Client: The surface in question is a patch of strands and loops, with a little helix, on the Transposase IS110-like N-terminal domain-containing protein from Campylobacterales. A 112-residue nanobody covers it. I number both chains sequentially from their first residue.

Target sequence: MNRRFTVLNCIGIDVSKASIDVHISKNNQDLVFDNNFKNFKSLFLKLKKIYKKEIEDIVFIFEPTGSYSEALRKYCSIQSIKCFIINPKQFSNYAK

Starting binder: EVQLVESGGGLVQAGGSLRLSCVASGINIENYVMAWYRQPPGNERDWVATIFGGFPMYADSVKGRFTVSRDNAKNTLYLQMNSLEPEDTATYYCWDLQNNIWGQGTLVTVSS

Predicted structure:
């Protein structure tokens, strides 16, 4: 990944079975949502209000949690939200 | 040119503590996503911690024992390692995710 982005556009997400814990860098806010598409939509609407014109530049950052993170990955793909998935091993899936 | 230089590694007994430093030049680390990885002998590099905008994230194996932080005035990233175990033995690397720049590493050996 060679694209530049600012740390303020980073959204940290800790994914669990039933919920996601979200950190919004721009306003230093921590929130909790259910781990489902309805709540991902609610999160994204909140981010649009905060980021406005910069919404296209946000990056979701999370560690893969197996099947628990798959709904979030699908949502990001559908909405064209950039994701950086932390690679637990250096030599696999580096920029995905 | 971006450069990262790790230091602070050494030999420590199990249960001990050690603080690693990563001094950066060519970037202002405050504005970048920074990480620590470690490479145990004979193994791949494993993620340890990531920090951006004052927000740290940790691998499960180090949660509660390790703390990533930075000192923006010194342009330095830290890894405080407490309650060290022999399984923490590795070369520890500092990483600038956005520029894909690694340091040369610092060796930590934890003896039983």
């Amino acid at each position: 990944m060679n694209r530049r982005f600012t740390v303020l556009n980073c959204i940290g997400i800790d994914v669990s079975k039933a919920s996601i814990d979200v950190h919004i860098s721009k306003n230093n806010q921590d929130l909790v949502f259910d781990n489902n598409f309805k709540n991902f939509k609610s999160l994204f609407l909140k981010l649009k209000k905060i980021y406005k014109k910069e919404i296209e530049d946000i990056v979701f950052i999370f560690e893969p949690t197996g099947s628990y993170s798959e709904a979030l990955r699908k949502y990001c793909s559908i909405q064209s939200i950039k994701c950086f998935i932390i690679n637990p091993k250096q030599f696999s899936n580096y920029a995905k | 040119e971006v450069q990262l230089v790790e230091s602070g590694g050494g030999l420590v007994q199990a249960g001990g503590s050690l603080r690693l430093s990563c001094v950066a030049s060519g970037i202002n680390i405050e504005n970048y996503v920074m990480a620590w990885y470690r490479q145990p002998p004979g193994n791949e590099r494993d993620w340890v911690a990531t920090i951006f905008g004052g927000f740290p994230m940790y691998a499960d194996s180090v949660k509660g024992r390790f703390t990533v932080s930075r000192d923006n005035a010194k342009n330095t990233l830290y890894l405080q390692m407490n309650s060290l175990e022999p399984e923490d033995t590795a070369t520890y690397y500092c990483w600038d995710l956005q520029n894909n720049i690694w340091g040369q590493g610092t060796l930590v050996t934890v003896s039983s």

What holds the two together at the outset?

Consultant: Two regions do. Binder Phe52 and Phe55, in the second CDR loop, lie against the target's strands: Phe52 meets Val7, Cys10, Gly12 and Ile61, and Phe55 meets Gly12 and His23. Nearby, binder Met57 rests on target Ile86, while Trp95 and Leu97 in the third CDR loop reach target Phe84. The framework grips the loop from Ile86 to Phe91: Trp47 packs there and pairs backbone to backbone with Pro88, Arg45 does the same with Gln90, and Asp46 forms a salt bridge with Lys89. All of this, structures and binding changes alike, is computed; nothing has been measured in a lab.

Client: The first trial makes four swaps in the starting design: Asn31 to Asp, Phe52 to Met, Phe55 to Ser and Leu97 to Tyr. Does the variant gain or lose predicted affinity?

Consultant: It loses affinity, by a large predicted margin, so the starting design stays. Asn31 only grazes target Val7, but the other three sit in the main contact area. With the swaps in place, the model can't settle on a reliable placement for any of them. The likely trouble is lost aromatic bulk at 52 and 55, though four swaps made together can't be told apart.

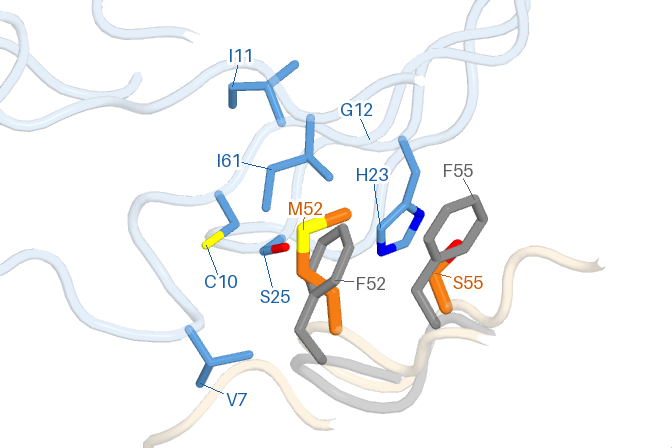
Phe52 to Met and Phe55 to Ser, with old side chains gray, new ones orange, and target residues including Val7, Cys10, Gly12, His23 and Ile61 blue. Each close-up shows one of several predicted models, with close polar atoms joined by dashes; only those that persist from model to model count as bonds in the text.

Client: Next, a single swap in the starting design: Met57 to Ile. Does it weaken the predicted interaction?

Consultant: Yes, the interaction is predicted to weaken, plainly but not drastically, and the starting design stays. Met57 rests on target Ile86. The model offers no dependable position for the replacement, so its contacts can't be read. Isoleucine is also greasy but shorter, so it may reach Ile86 less well.

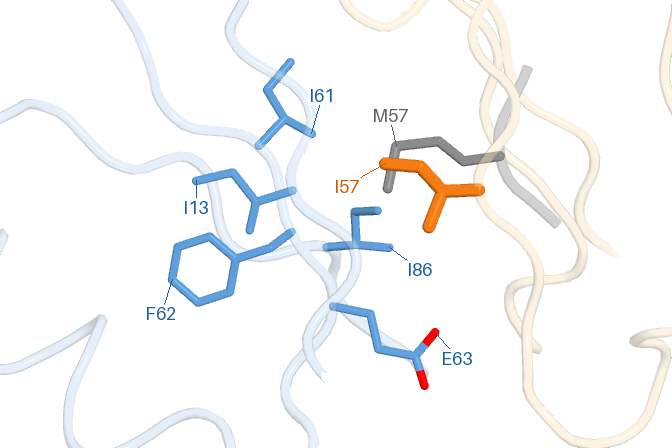
Met57 to Ile, shown near target residues Ile61, Glu63 and Ile86.

Client: This trial also starts from the original binder, with Pro56 to Lys, Met57 to Ile, Trp95 to Thr and Leu97 to His. Does the set leave predicted affinity intact?

Consultant: No, affinity is predicted to increase, and all four swaps carry forward. Ile57 now lies against target Asp14. Thr95 gives up Trp95's contact with Phe84, while His97 keeps Phe84 but lets go of Phe5. Lys56, like Pro56, has no lasting contact. Elsewhere, binder Thr50 picks up Ile86 and Phe55 picks up Ile13, which may help offset what is lost. Met57 to Ile did poorly alone, so its value seems to depend on its companions, but nothing here shows which of them matters.

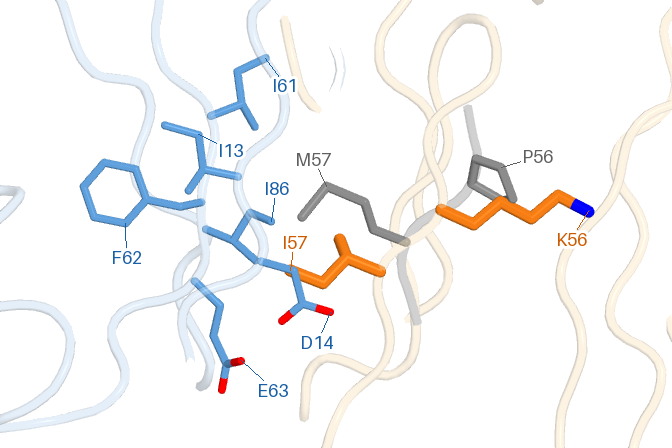
Pro56 to Lys and Met57 to Ile, with target residues Asp14, Glu63 and Ile86 among those nearby.

Client: On the best design so far, four swaps: Tyr32 to Arg, Phe52 to Arg, Tyr58 to Gly and Asn100 to Tyr. How does predicted binding shift, if at all?

Consultant: It shifts sharply downward in the prediction, and none of the four is kept. Before the swaps, Phe52 packs against Cys10, Gly12 and Ile61, Tyr32 and Tyr58 make only glancing contact, and Asn100 has no steady partner. Afterwards the modelled placement is unreliable throughout. A charged arginine at 52 probably suits that greasy surface badly, but the other three swaps may contribute.

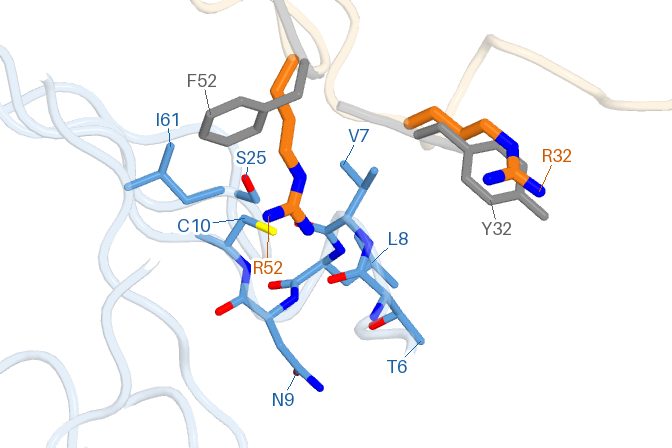
Tyr32 to Arg and Phe52 to Arg, laid onto the earlier design's pose beside target residues including Val7, Cys10 and Ile61.

Client: Now Ile29 to Leu, alone, in the first CDR loop. Does the best design so far gain or lose predicted affinity with it?

Consultant: It gains affinity in the prediction, so Leu29 joins the best design so far. Neither the old side chain nor the new one has a steady contact with the target. The two are alike in size and greasiness, and the contacts don't explain the gain. Any benefit may come from within the binder itself.

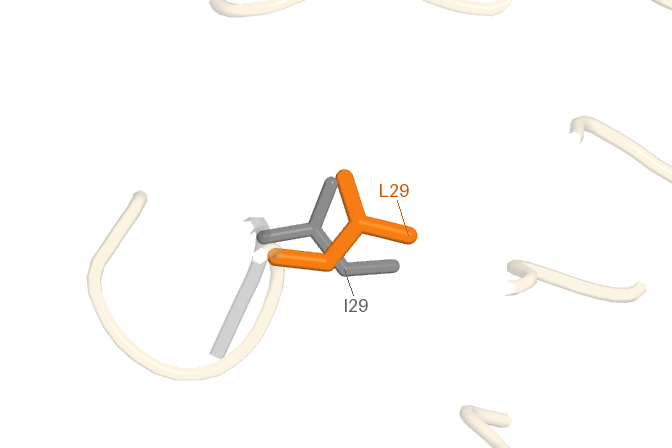
Ile29 to Leu, with no target residue close enough to be drawn.

Client: Phe55 to Ile comes next, on its own. Does it weaken the modelled interaction?

Consultant: Yes, it weakens the interaction severely in the prediction, and Phe55 stays. That phenylalanine packs against target Gly12, Ile13 and His23, whereas the isoleucine has no trustworthy modelled position. Isoleucine is still greasy, so greasiness alone seems not to be enough here. The smaller, non-aromatic side chain probably covers less of this surface.

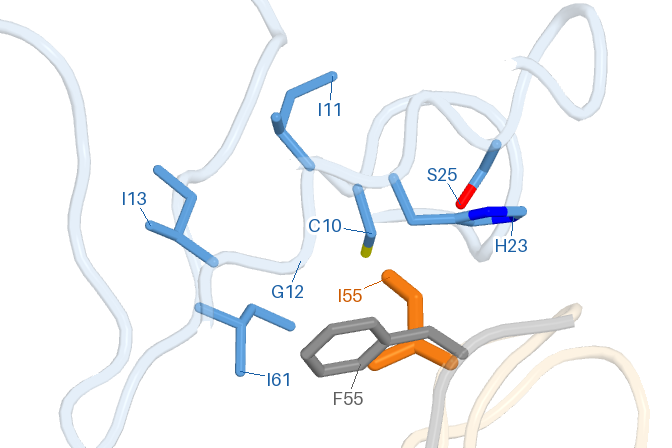
Phe55 to Ile, near target residues Gly12, Ile13 and His23.

Client: Asn31 to Asp, this time by itself. Does it leave predicted affinity intact?

Consultant: Yes, predicted affinity is essentially intact, and with no gain to bank, Asn31 is retained. Asparagine and aspartate both make only light contact with target Val7. Aspartate adds a negative charge, but with so little resting on this position, the change probably has little to act on.

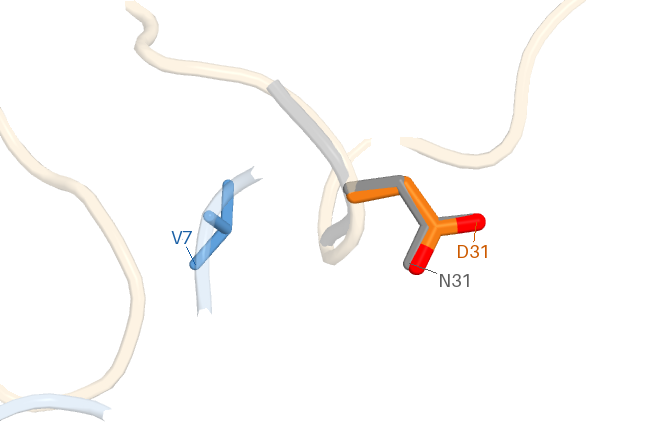
Asn31 to Asp, beside target residue Val7.

Client: Four swaps in the best design so far: Asn31 to Asp, Tyr32 to Arg, Phe55 to Tyr and His97 to Phe. Which way does predicted binding move?

Consultant: It moves strongly downward in the prediction, so the set is dropped. Phe97 keeps target Phe84 and adds Ile86, yet that extra contact doesn't rescue the design. Tyr55 holds Gly12 and His23 but loses Ile13. Farther off, Glu44 loses Phe91, Phe52 loses Gly12 and Ile57 loses Asp14. Asn31 to Asp was neutral alone, so suspicion falls more on the other three, which this trial can't separate.

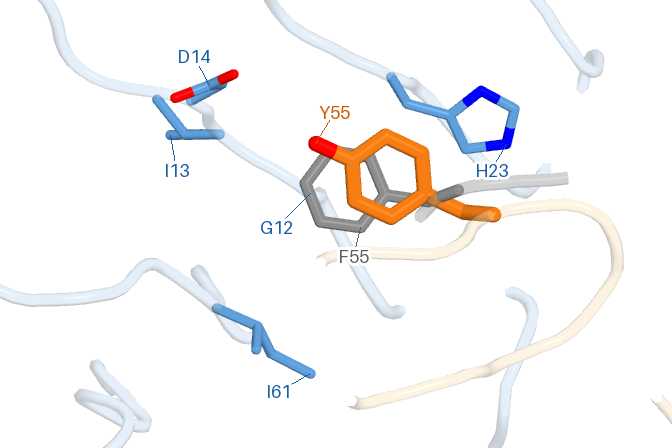
Phe55 to Tyr, one of the four swaps, near target residues Gly12, Ile13 and His23.

Client: Gly54 to Pro, also in the second CDR loop. Is predicted affinity gained or lost?

Consultant: It is lost, to a plain but not drastic degree, and Gly54 remains. Glycine lightly touches target His23 and Asn28, while proline presses more firmly on His23. A firmer contact therefore comes with weaker predicted binding. Proline is much more rigid than glycine, which may cost the loop a shape it needs.

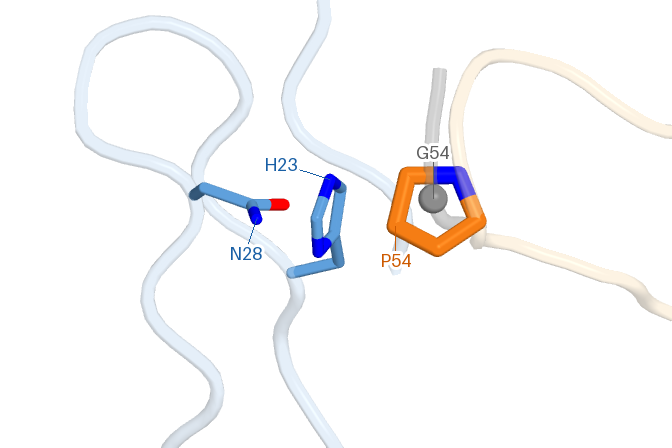
Gly54 to Pro, beside target residues His23 and Asn28.

Client: And Thr50 to Pro? Does it weaken the predicted interaction with the target?

Consultant: Yes, by a wide margin in the prediction, so Thr50 is kept. The threonine packs against target Ile86, but the proline can't be placed with any confidence. Proline restricts the backbone, and that may disturb the neighboring contacts as well as this one.

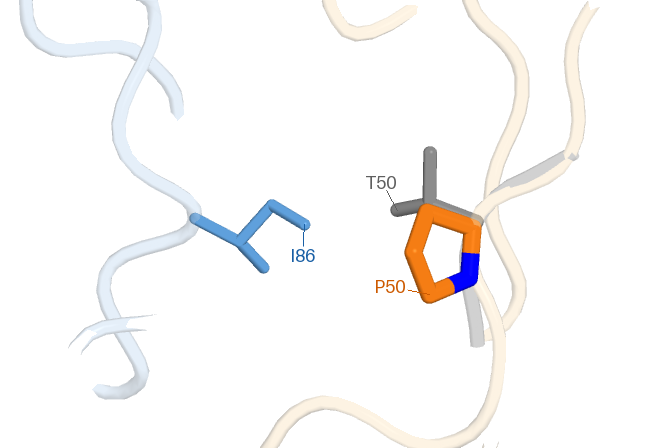
Thr50 to Pro, beside target residue Ile86.

Client: Phe52 to Tyr keeps an aromatic ring. Does predicted affinity stay intact?

Consultant: No, affinity is predicted to drop heavily, and Phe52 stays. It packs against target Val7, Cys10, Gly12 and Ile61, a largely nonpolar set of neighbors. The modelled position of the tyrosine is too uncertain to read. Tyrosine's main addition is a polar hydroxyl, which probably finds little to suit it there.

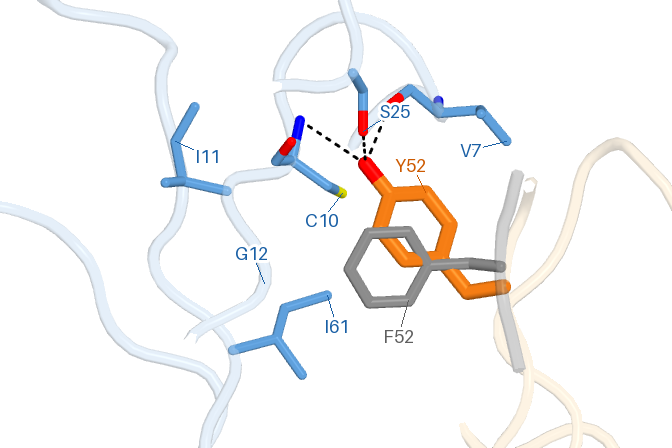
Phe52 to Tyr, near target residues Val7, Cys10, Gly12 and Ile61.

Client: Another group on the best design so far: Asn31 to Ser, Gly54 to Glu, Ile57 to Trp and Asn99 to Leu. How does predicted binding shift, if it does?

Consultant: It shifts far downward in the prediction, and the group is set aside. Beforehand, Ile57 packs on target Asp14, Asn99 packs on Met1, and Asn31 and Gly54 make only slight contact. None of the four replacements gets a reliable modelled position. Tryptophan is far bulkier than isoleucine and may not fit at 57, but the loss can't be pinned on any one swap.

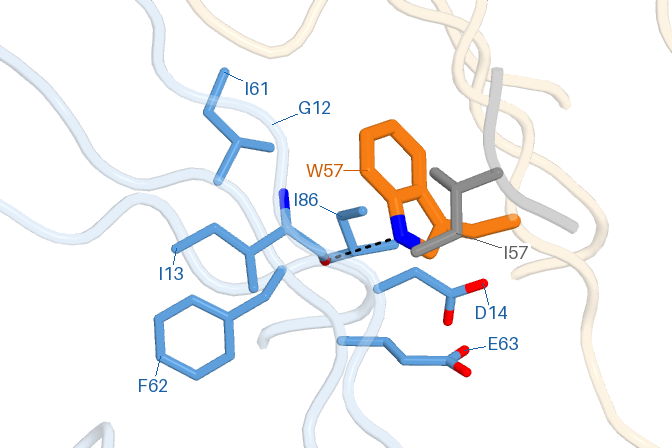
Ile57 to Trp, near target residues Asp14, Glu63 and Ile86.

Client: Tyr58 to Leu, as a single swap. Does the variant gain or lose predicted affinity?

Consultant: It loses affinity in the prediction, plainly though not hugely, and Tyr58 is kept. Both side chains do no more than brush target Glu63, so the contacts hardly account for the loss. Leucine gives up tyrosine's ring and hydroxyl, and those may matter more inside the binder than at the interface.

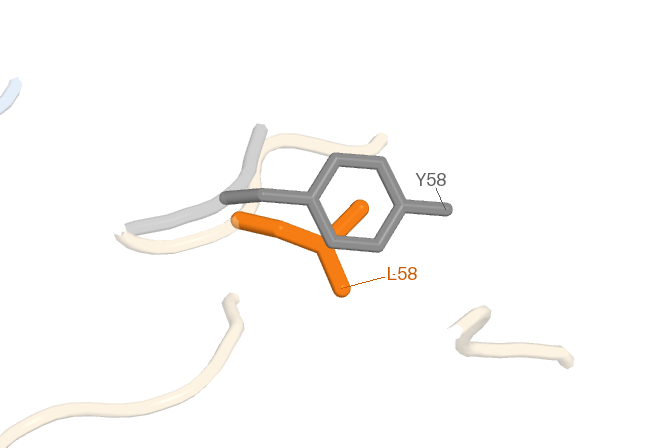
Tyr58 to Leu, with no target residue close enough to be drawn.

Client: Phe55 to Tyr returns, now alone. Does it weaken the modelled interaction?

Consultant: Yes, and the predicted loss is large, so Phe55 stays once more. As in the earlier group, Tyr55 still packs on target Gly12 and His23 but no longer on Ile13. This swap is enough by itself to do serious predicted harm. The added hydroxyl makes the side chain larger and more polar, which probably suits the spot beside Ile13 less well.

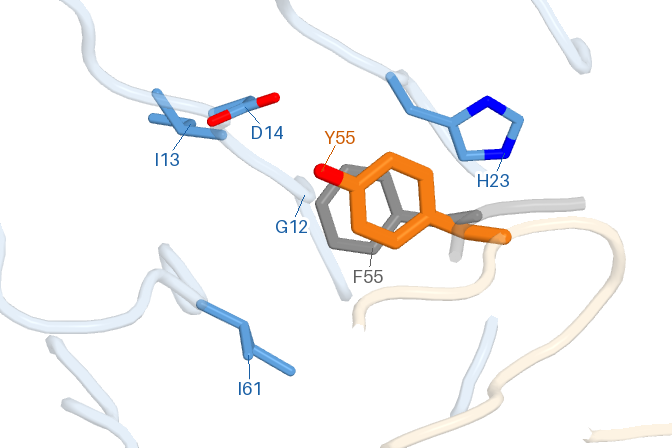
Phe55 to Tyr as a single swap, near target residues Gly12, Ile13 and His23.

Client: Asn100 to Thr, in the third CDR loop. Does predicted affinity hold?

Consultant: Yes, it holds about level in the prediction, and Asn100 is retained. Neither side chain has a steady contact with the target. Around them, Asn99 gains target Gln90 while Val33 loses Phe5, and those two changes may roughly cancel.

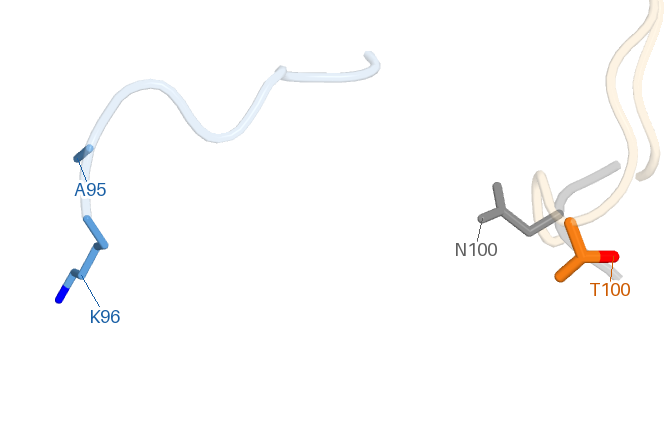
Asn100 to Thr, with target residues Ala95 and Lys96 nearby.

Client: At the same position, Asn100 to Gly. What happens to predicted binding?

Consultant: It shifts upward, a plain predicted gain, and Gly100 is carried forward. Glycine makes no steady contact either, so the interface doesn't show where the gain comes from. Glycine does give the backbone more freedom than asparagine or threonine, which may let the loop settle better.

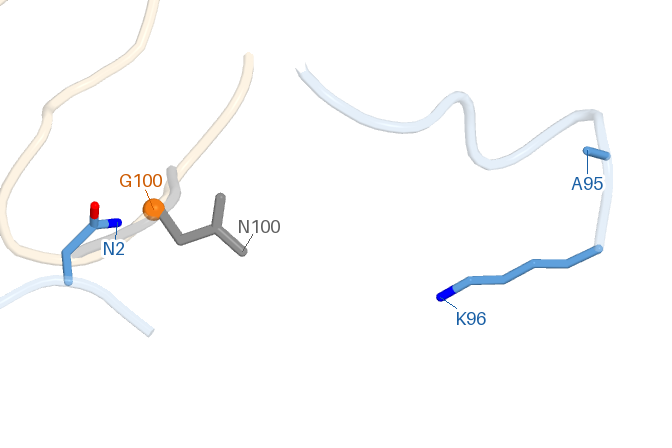
Asn100 to Gly, with target residues Asn2, Ala95 and Lys96 nearby.

Client: Four swaps on the best design so far: Asn31 to Glu, Phe52 to Tyr, Phe55 to Tyr and His97 to Tyr. Is predicted affinity gained or lost?

Consultant: It is lost, again by a large predicted margin, and the best design so far stands. The contacts of Phe52, Phe55 and His97 can no longer be read with confidence. Phe52 to Tyr and Phe55 to Tyr were each very costly alone, so the added polar hydroxyls are probably a large part of the problem. What Glu31 and Tyr97 contribute stays unknown.

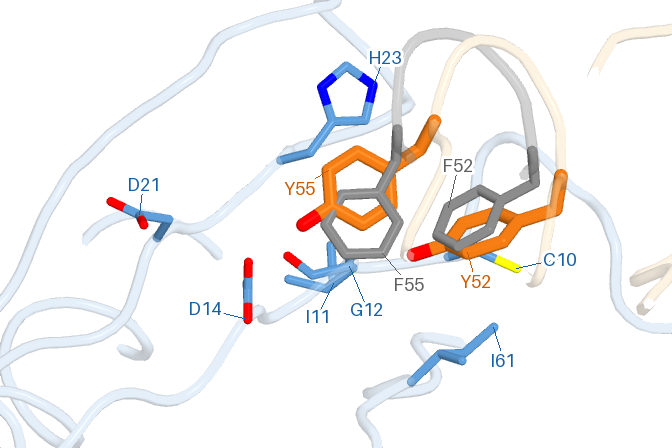
Phe52 to Tyr and Phe55 to Tyr, near target residues Cys10, Gly12, His23 and Ile61.

Client: Which design finishes as the best, and what separates it from the start?

Consultant: The one carrying Leu29, Lys56, Ile57, Thr95, His97 and Gly100. It is predicted to bind far better than the starting design, and its modelled interface is confident.

Final binder: EVQLVESGGGLVQAGGSLRLSCVASGINLENYVMAWYRQPPGNERDWVATIFGGFKIYADSVKGRFTVSRDNAKNTLYLQMNSLEPEDTATYYCTDHQNGIWGQGTLVTVSS

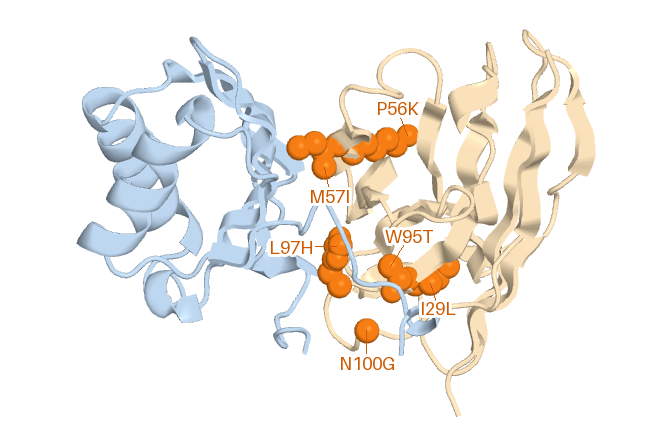
The whole final complex, with the target pale blue, the binder pale orange, and the side chains that differ from the start as orange spheres.

Client: So what does this target want from a binder?

Consultant: Above all, the predictions favor phenylalanine at binder positions 52 and 55. Phe52 covers target Val7, Cys10, Gly12 and Ile61, and Phe55 covers Gly12, Ile13 and His23. Tyrosine is very costly at either place, as is isoleucine at 55. Methionine or arginine at 52 and serine at 55 appear only in groups that fail badly, so their own share is unproven.

Around that core, keep Thr50 against Ile86 and avoid proline there. Proline at 54 and leucine at 58 also cost predicted binding, so glycine and tyrosine are the better choices. Position 57 depends on context: isoleucine hurts alone in the starting design but belongs to the group that improves it. In that same group, His97 keeps hold of Phe84 and Thr95 does without it, though neither has been tested singly.

Some gains come without any visible contact, as with Leu29 and Gly100, so loop residues away from the target deserve attention too. Position 31 tolerates aspartate but gains nothing from it.

The framework contacts were never varied, so the case for keeping them rests on the modelled interface alone. There, Asp46 offers a negative charge to Lys89, Trp47 gives broad packing on Glu63, Ile86 and Pro88, and Tyr37 and Gln98 use their side chains to bond with the backbones of Asn87 and Phe5. One blemish remains: binder Asp60 sits close to target Glu63, and two negative charges should repel. More negative charge near Glu63 is best avoided, and a neutral residue at 60 is a reasonable but untested idea.